Substitutions in a nanobody against a plant pantoate--beta-alanine ligase-like protein

A leucine, set in a loop among glutamates, was the most distinctive residue of this largely acidic site. The target was a pantoate--beta-alanine ligase-like protein from Mesangiospermae, possibly a single domain of it. All structures and outcomes described here were computed, and none was measured.

Target sequence: MSLPINKSLSIAKFAVQTGQVSCKELINSVMQEISESGGKIDYAEIEDQESLEAVEEIKKPIVFCIAAWFGKVRLIDDIEISV

Starting nanobody sequence: QVQLVESGGGLVQPGGSLRLSCAASGSISSDYSYGWYRQAPGKQRELVAHIRRSGRTIYADSVKGRFTISRDNAKNTVYLQMNSLKPEDTAVYYCNERTGAGYGENGEKRPGYNSWGQGTQVTVSS

Predicted starting complex, target first:
């Protein structure tokens, strides 16, 4: 289970639900939190849940995916976020 | 150059089953998400099923409970098991390999990647 990634993704979900609309800012905050938890980011990506295309502003449901290394273990998780 | 090759399409009666395969090339990342899309004549291409890099799956409402997407990581192959087929499932089915746009390990912007196969025809007819 990718608890550090899941925690950061859950915080991102709350931020969107309380008004965050910038994908760049959301990605940056999650990348920072994972780095502070000892992870090394491989990638952080947001896409539209329905079309699966990249988005810059959160106006429709999204999928937020994170891949990160914790030591030698690579963990991947994602979350669906409704608006 | 990445290539996707679909197979397994054909003619089937209503209520029948087909299993589509998509052979995908590897990459340094090796960590792509995959989808099946379909396009019937005169209609827009629509998402059928998608399997994310985490392994989570997404299905169009019209196919939930009937279709199953799966991935064999050892063979780098994606499958679409289609059961209880209906005439409205008739379409060309396309495999898609992708990453989203985002940011890499040093915060640099990473463009999205999106590759399509040539498609395989599925026809459901009495």
């Amino acid at each position: 289970m990718s608890l550090p990634i899941n925690k950061s993704l859950s915080i991102a979900k709350f931020a969107v639900q309380t008004g965050q609309v910038s994908c760049k800012e959301l990605i940056n905050s999650v990348m920072q939190e994972i780095s502070e938890s000892g992870g090394k980011i491989d990638y952080a990506e947001i896409e539209d849940q329905e079309s699966l295309e990249a988005v810059e502003e959160i106006k429709k449901p999204i999928v937020f995916c994170i891949a990160a290394w914790f030591g030698k273990v690579r963990l991947i998780d994602d979350i669906e976020i409704s608006v | 150059q990445v290539q996707l090759v679909e197979s397994g399409g054909g003619l089937v009666q209503p209520g029948g089953s087909l299993r589509l395969s998509c052979a995908a090339s590897g990459s340094i990342s090796s960590d792509y998400s995959y989808g099946w899309y379909r396009q019937a004549p005169g209609k827009q291409r629509e998402l059928v099923a998608h399997i994310r890099r985490s392994g989570r799956t997404i299905y169009a409402d019209s196919v939930k409970g009937r279709f199953t997407i799966s991935r064999d990581n050892a063979k780098n192959t994606v499958y679409l098991q289609m059961n209880s087929l209906k005439p409205e499932d008739t379409a060309v089915y396309y495999c898609n390999e992708r990453t989203g746009a985002g940011y890499g390990e040093n915060g640099e912007k990473r463009p999205g990647y999106n590759s399509w196969g040539q498609g395989t025809q599925v026809t459901v007819s009495s």

Numbering ran sequentially along each chain, without an antibody scheme. In the starting model, the binder's CDR2 loop set Arg52 and Arg56 against the target's Asp77, Asp78 and Glu80 cluster, while CDR3 stretched from target Leu52 to Lys40. Each candidate introduced substitutions into the running best, initially the starting nanobody.

(1) What aspartate 31 to arginine, arginine 52 to valine and glycine 100 to serine produced was weaker predicted binding. No reliable pose emerged. Binder Asp31 had paired with target Arg74, and binder Arg52 with target Asp78 and Glu80, so reversing one charge and deleting the other plausibly spoiled the match.

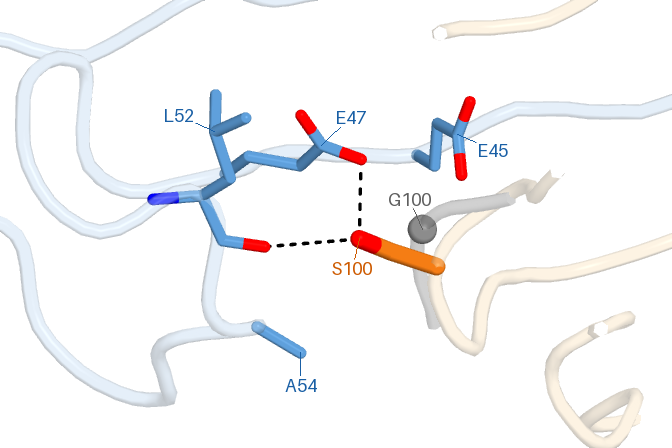
Glycine 100 to serine, with the old residue gray, the new orange, and target Glu45, Glu47, Leu52 and Ala54 blue. These views use one predicted model apiece and draw its polar contacts as dashes; the text goes by what most predictions agree on, which may be fewer bonds.

(2) As for isoleucine 58 to tyrosine and glutamate 105 to glutamine, the binder ended up binding better in the model. Tyr58 rested against target Gln49, which isoleucine had only grazed. Gln105 traded a salt bridge with target Lys40 for a hydrogen bond to the target's Ile41 backbone; an amide, unlike a carboxylate, can donate such bonds. Both substitutions were kept.

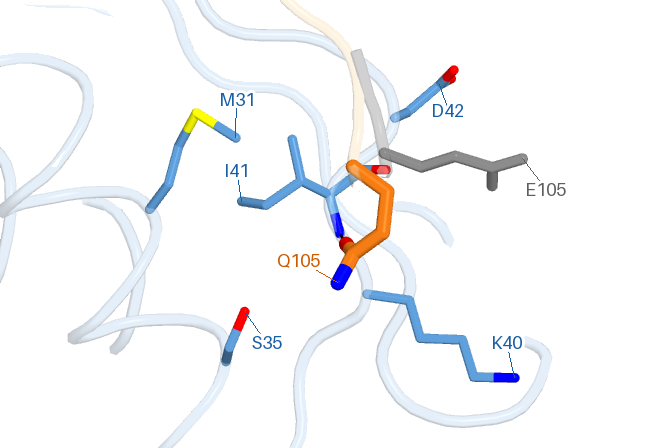
Glutamate 105 to glutamine, near target Ser35, Lys40 and Ile41.

(3) According to the prediction, arginine 98 to glutamine, threonine 99 to asparagine and alanine 101 to phenylalanine made the binder far worse at holding the target. The binder could not be placed confidently. Its Arg98 had engaged target Leu52 and Glu47, the latter through a salt bridge unavailable to neutral glutamine.

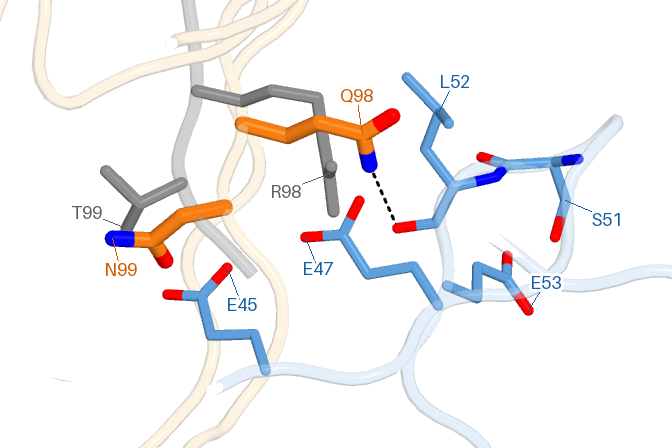
Arginine 98 to glutamine and threonine 99 to asparagine, near target Glu47 and Leu52.

(4) The variant with aspartate 31 to leucine and arginine 52 to lysine was expected to bind far less strongly. Its pose was uncertain. Leucine could not pair with target Arg74, and lysine, although positive, perhaps could not span target Asp78 and Glu80 as arginine's broad guanidinium group had.

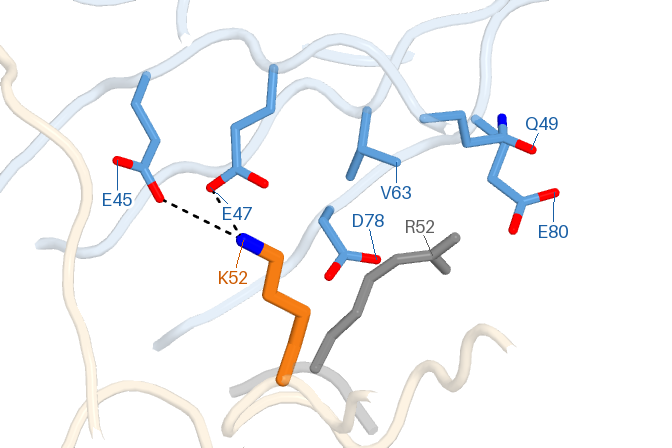
Arginine 52 to lysine, near target Val63, Asp78 and Glu80.

(5) Serine 30 to valine, glycine 100 to glutamine and glycine 102 to aspartate produced weaker computed binding. Val30 made no lasting contact, and Gln100 exchanged glycine's hydrogen bonds with target Glu45 and Glu47 for bonds to the target backbone at Leu52 and Ala54. Asp102 brought a probably repulsive charge beside target Glu45, while binder Arg52 shifted from target Glu80 to Glu47.

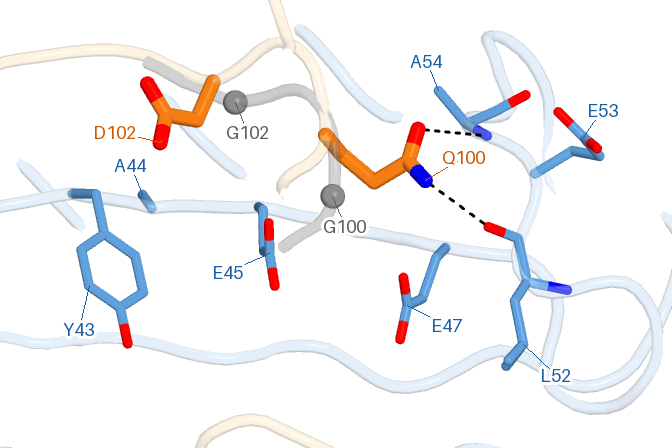
Glycine 100 to glutamine and glycine 102 to aspartate, near target Glu45 and Ala54.

(6) With aspartate 31 to asparagine and arginine 56 to methionine, the modelled binder ended up binding worse. Asn31 reduced the salt bridge with target Arg74 to a hydrogen bond. Met56 lay along target Asp78, Ile79 and Glu80, but this packing apparently did not replace arginine's salt bridges with target Asp77 and Asp78.

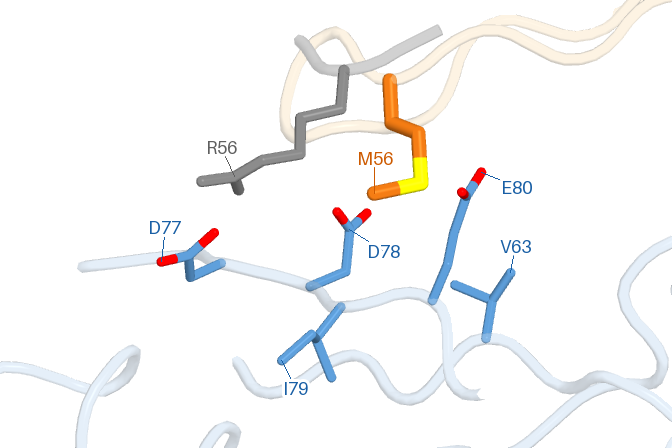
Arginine 56 to methionine, near target Asp77, Asp78 and Ile79.

(7) The prediction was that arginine 52 to glycine and tyrosine 103 to histidine loosened the binder's hold. No dependable pose was found. Glycine removed the side chain that had engaged target Val63, Asp78 and Glu80, and histidine shrank the ring that had leaned on target Ile27.

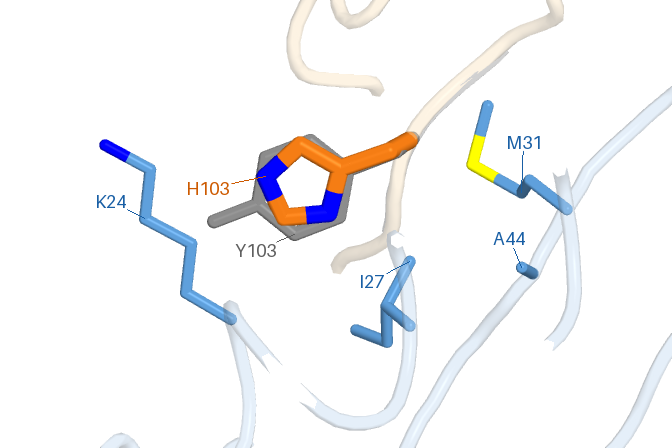
Tyrosine 103 to histidine, near target Ile27 and Ala44.

(8) The variant with arginine 98 to lysine and lysine 109 to arginine was predicted to bind more strongly. Lys98 stayed against target Leu52 but paired with target Glu53 instead of Glu47. Position 109, previously unengaged, formed a salt bridge with target Glu45, and framework residues Tyr37 and Leu47 reached target Glu50. This candidate became the running best.

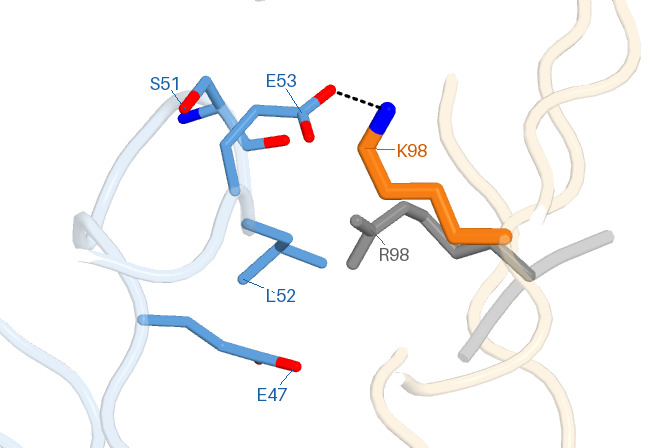
Arginine 98 to lysine, near target Glu47, Leu52 and Glu53.

(9) What tyrosine 58 to tryptophan and glycine 102 to tyrosine produced was much weaker predicted binding. Tyr58 had hydrogen-bonded to target Gln49, and Gly102 had skirted target Ala44 and Glu45. Either larger ring might have crowded the interface, but there was no trustworthy pose to show it.

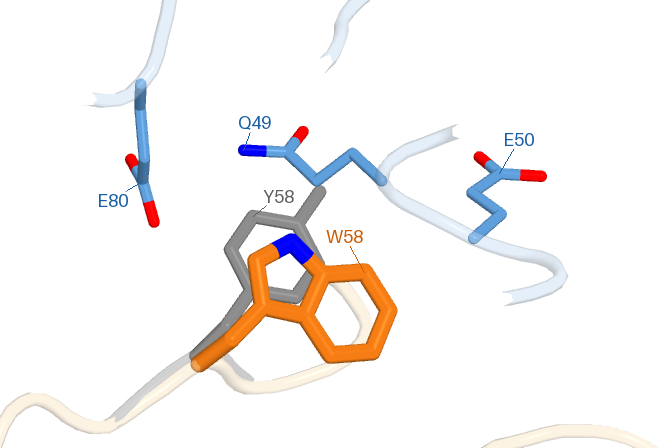
Tyrosine 58 to tryptophan, near target Gln49 and Glu50.

(10) As for arginine 53 to threonine, threonine 57 to asparagine and lysine 98 to tyrosine, computed binding ended up far worse. The complex was not confidently modelled. Arg53 had paired with target Glu47 and Lys98 with target Glu53, making lost positive charge a likely cause.

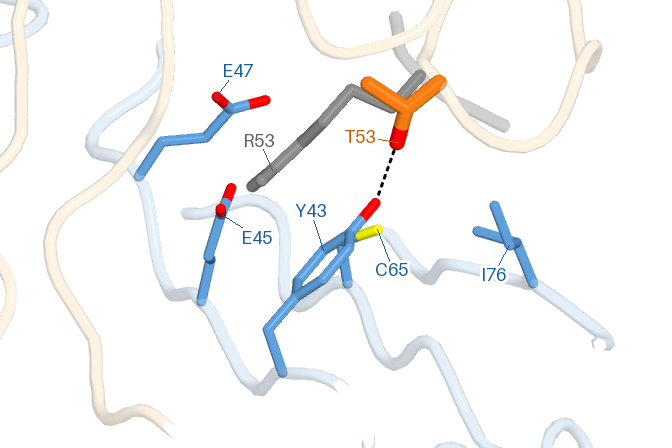
Arginine 53 to threonine, near target Tyr43 and Glu47.

(11) According to the prediction, glutamine 105 to histidine and arginine 110 to glutamate left the binder's hold about the same. His105 lost glutamine's bond to target Ser35 but bonded backbone to backbone with target Ile41, and Glu110 gave up arginine's packing on target Tyr43. New contacts of binder Arg53 with target Cys65 and Ile76 may have compensated. Neither substitution was kept.

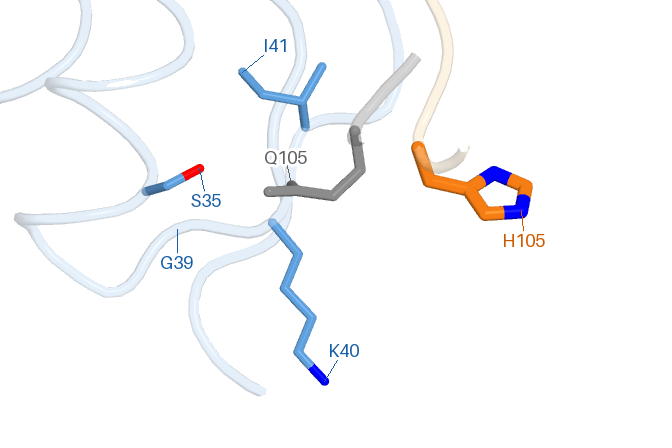
Glutamine 105 to histidine, near target Ser35 and Ile41.

(12) The variant with glutamine 105 to proline and arginine 109 to alanine was expected to bind far less strongly. Proline, which has no hydrogen bond donor, lost the bonds to target Ser35 and Ile41, and alanine forfeited the salt bridge with target Glu45. Binder Arg53 took up that glutamate, apparently without making good the loss.

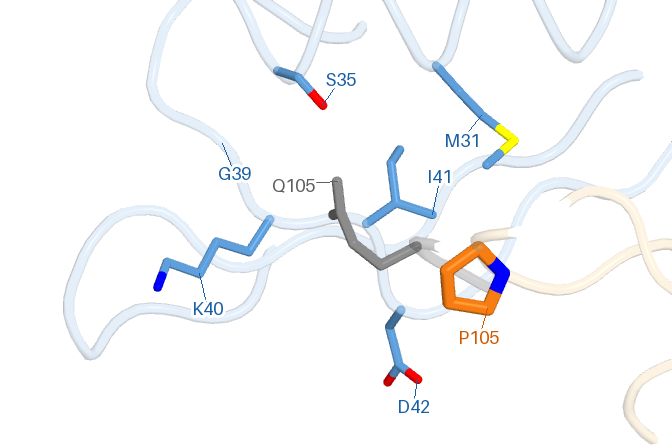
Glutamine 105 to proline, near target Ser35, Ile41 and Asp42.

(13) Tyrosine 58 to phenylalanine and glycine 102 to isoleucine produced weaker modelled binding. Phe58 still lay against target Gln49 but lacked the hydroxyl to bond with it. Ile102 met target Tyr43, and target Glu45 changed partners from binder Arg109 to Arg53. Either substitution could have been responsible.

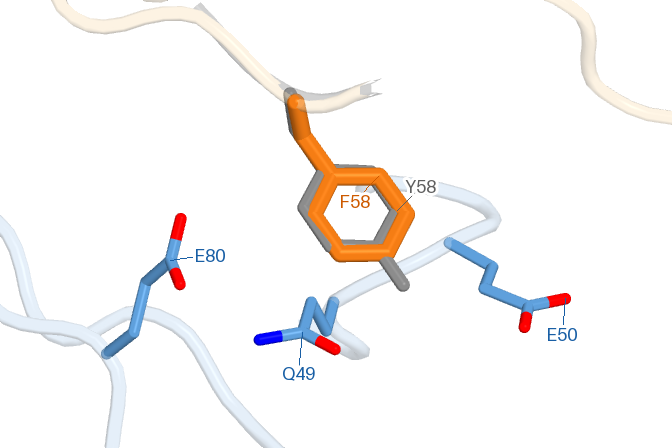
Tyrosine 58 to phenylalanine, near target Gln49.

(14) With arginine 52 to lysine and arginine 110 to serine, the binder ended up binding far worse in the prediction. Its placement was unresolved. Arg52 had combined salt bridges with packing against target Leu52 and Val63, and Arg110 had rested on target Tyr43. As in candidate 4, positive charge alone seemed insufficient at position 52.

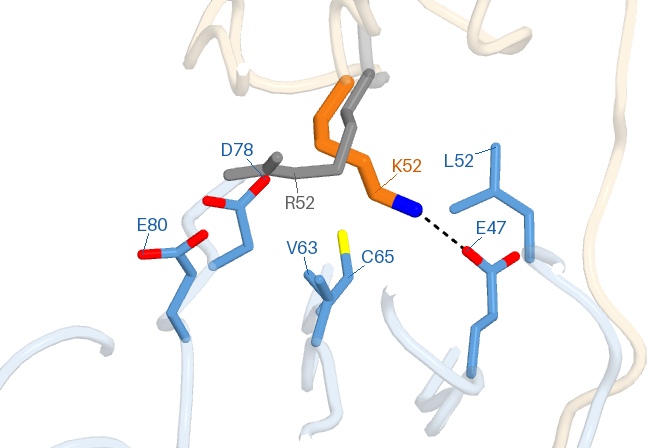
Arginine 52 to lysine, near target Leu52, Asp78 and Glu80.

(15) By the prediction, alanine 101 to leucine, glycine 104 to proline and asparagine 114 to threonine made the binder better at holding the target. The contacts explained little: the new residues only brushed the target, and Thr114 lost asparagine's hydrogen bond to target Glu53. Binder Arg109 did gain a salt bridge with target Glu56, and proline may have stiffened CDR3. All three were kept.

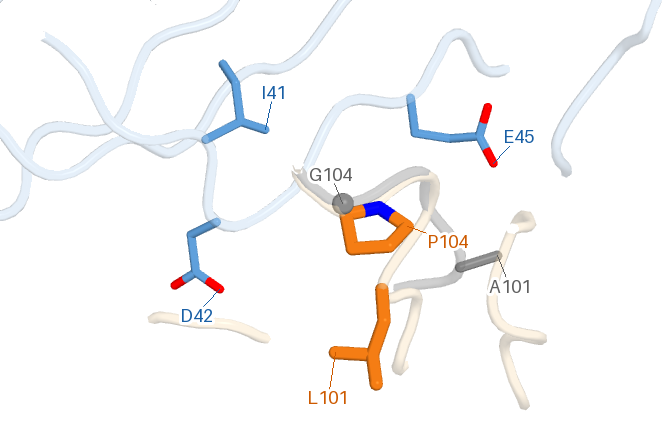
Glycine 104 to proline and alanine 101 to leucine, near target Ile41, Asp42 and Glu45.

(16) The variant with serine 33 to isoleucine, threonine 57 to valine and lysine 98 to leucine was predicted to bind far less strongly. Ile33 and Leu98 both pressed against target Leu52, but the salt bridge to target Glu53 disappeared. The pose shifted, and binder Tyr37 lost its bond to target Glu50. Hydrophobic contact seemed a poor exchange for these polar interactions.

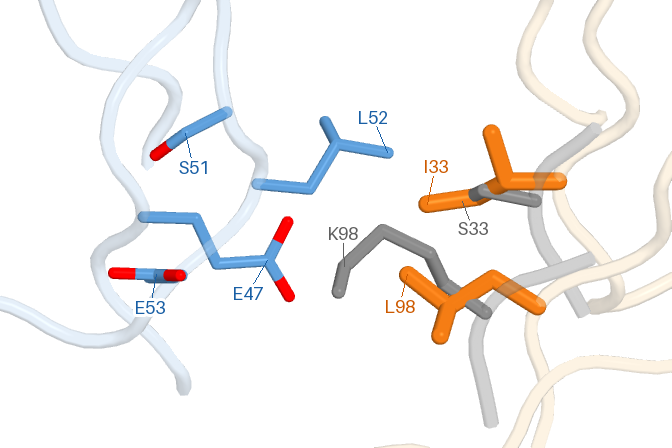
Lysine 98 to leucine and serine 33 to isoleucine, near target Leu52 and Glu53.

(17) What threonine 99 to serine and glutamate 108 to aspartate produced was weaker predicted binding. Neither position touched the target steadily before or after, so the contacts offered no explanation.

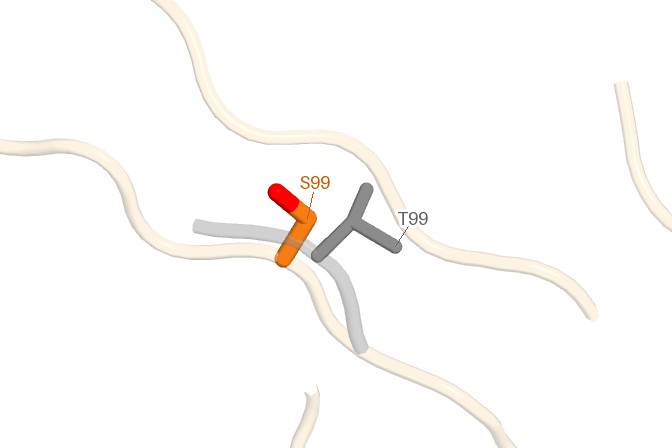
Threonine 99 to serine, with no target residue close enough to draw.

Candidate 15 was the best overall, with far better predicted binding than the start. It carried Tyr58 and Gln105 from candidate 2, Lys98 and Arg109 from candidate 8, and its own Leu101, Pro104 and Thr114.

Final nanobody sequence: QVQLVESGGGLVQPGGSLRLSCAASGSISSDYSYGWYRQAPGKQRELVAHIRRSGRTYYADSVKGRFTISRDNAKNTVYLQMNSLKPEDTAVYYCNEKTGLGYPQNGERRPGYTSWGQGTQVTVSS

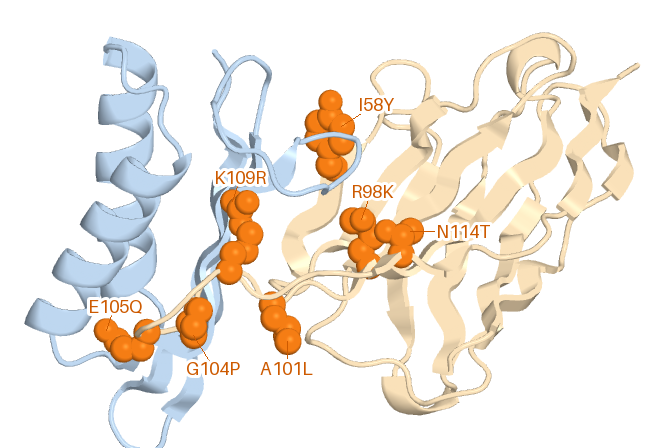
The final complex, with the target pale blue, the binder pale orange and the substituted side chains as orange spheres.

Because substitutions always came in groups, individual roles remained inferences. The predictions favored positive side chains matched to the target's carboxylates. In CDR2, Arg52 served target Asp78 and Glu80, Arg56 target Asp77 and Asp78, and Arg53 target Glu47. In CDR3, Lys98 served target Glu53 while lying against the neighboring leucine, and Arg109 served target Glu45 and Glu56. Binder Asp31 supplied the opposite charge for target Arg74. Around these pairs, the favored binder had a hydrogen-bonding tyrosine at 58, a tyrosine at 103 against target Ile27, and a residue at 105 able to bond with the target's Ile41 backbone. The predictions disfavored candidates that neutralized the paired charges, replaced Arg52 even with lysine, enlarged Gly100 or Gly102, or placed proline at 105.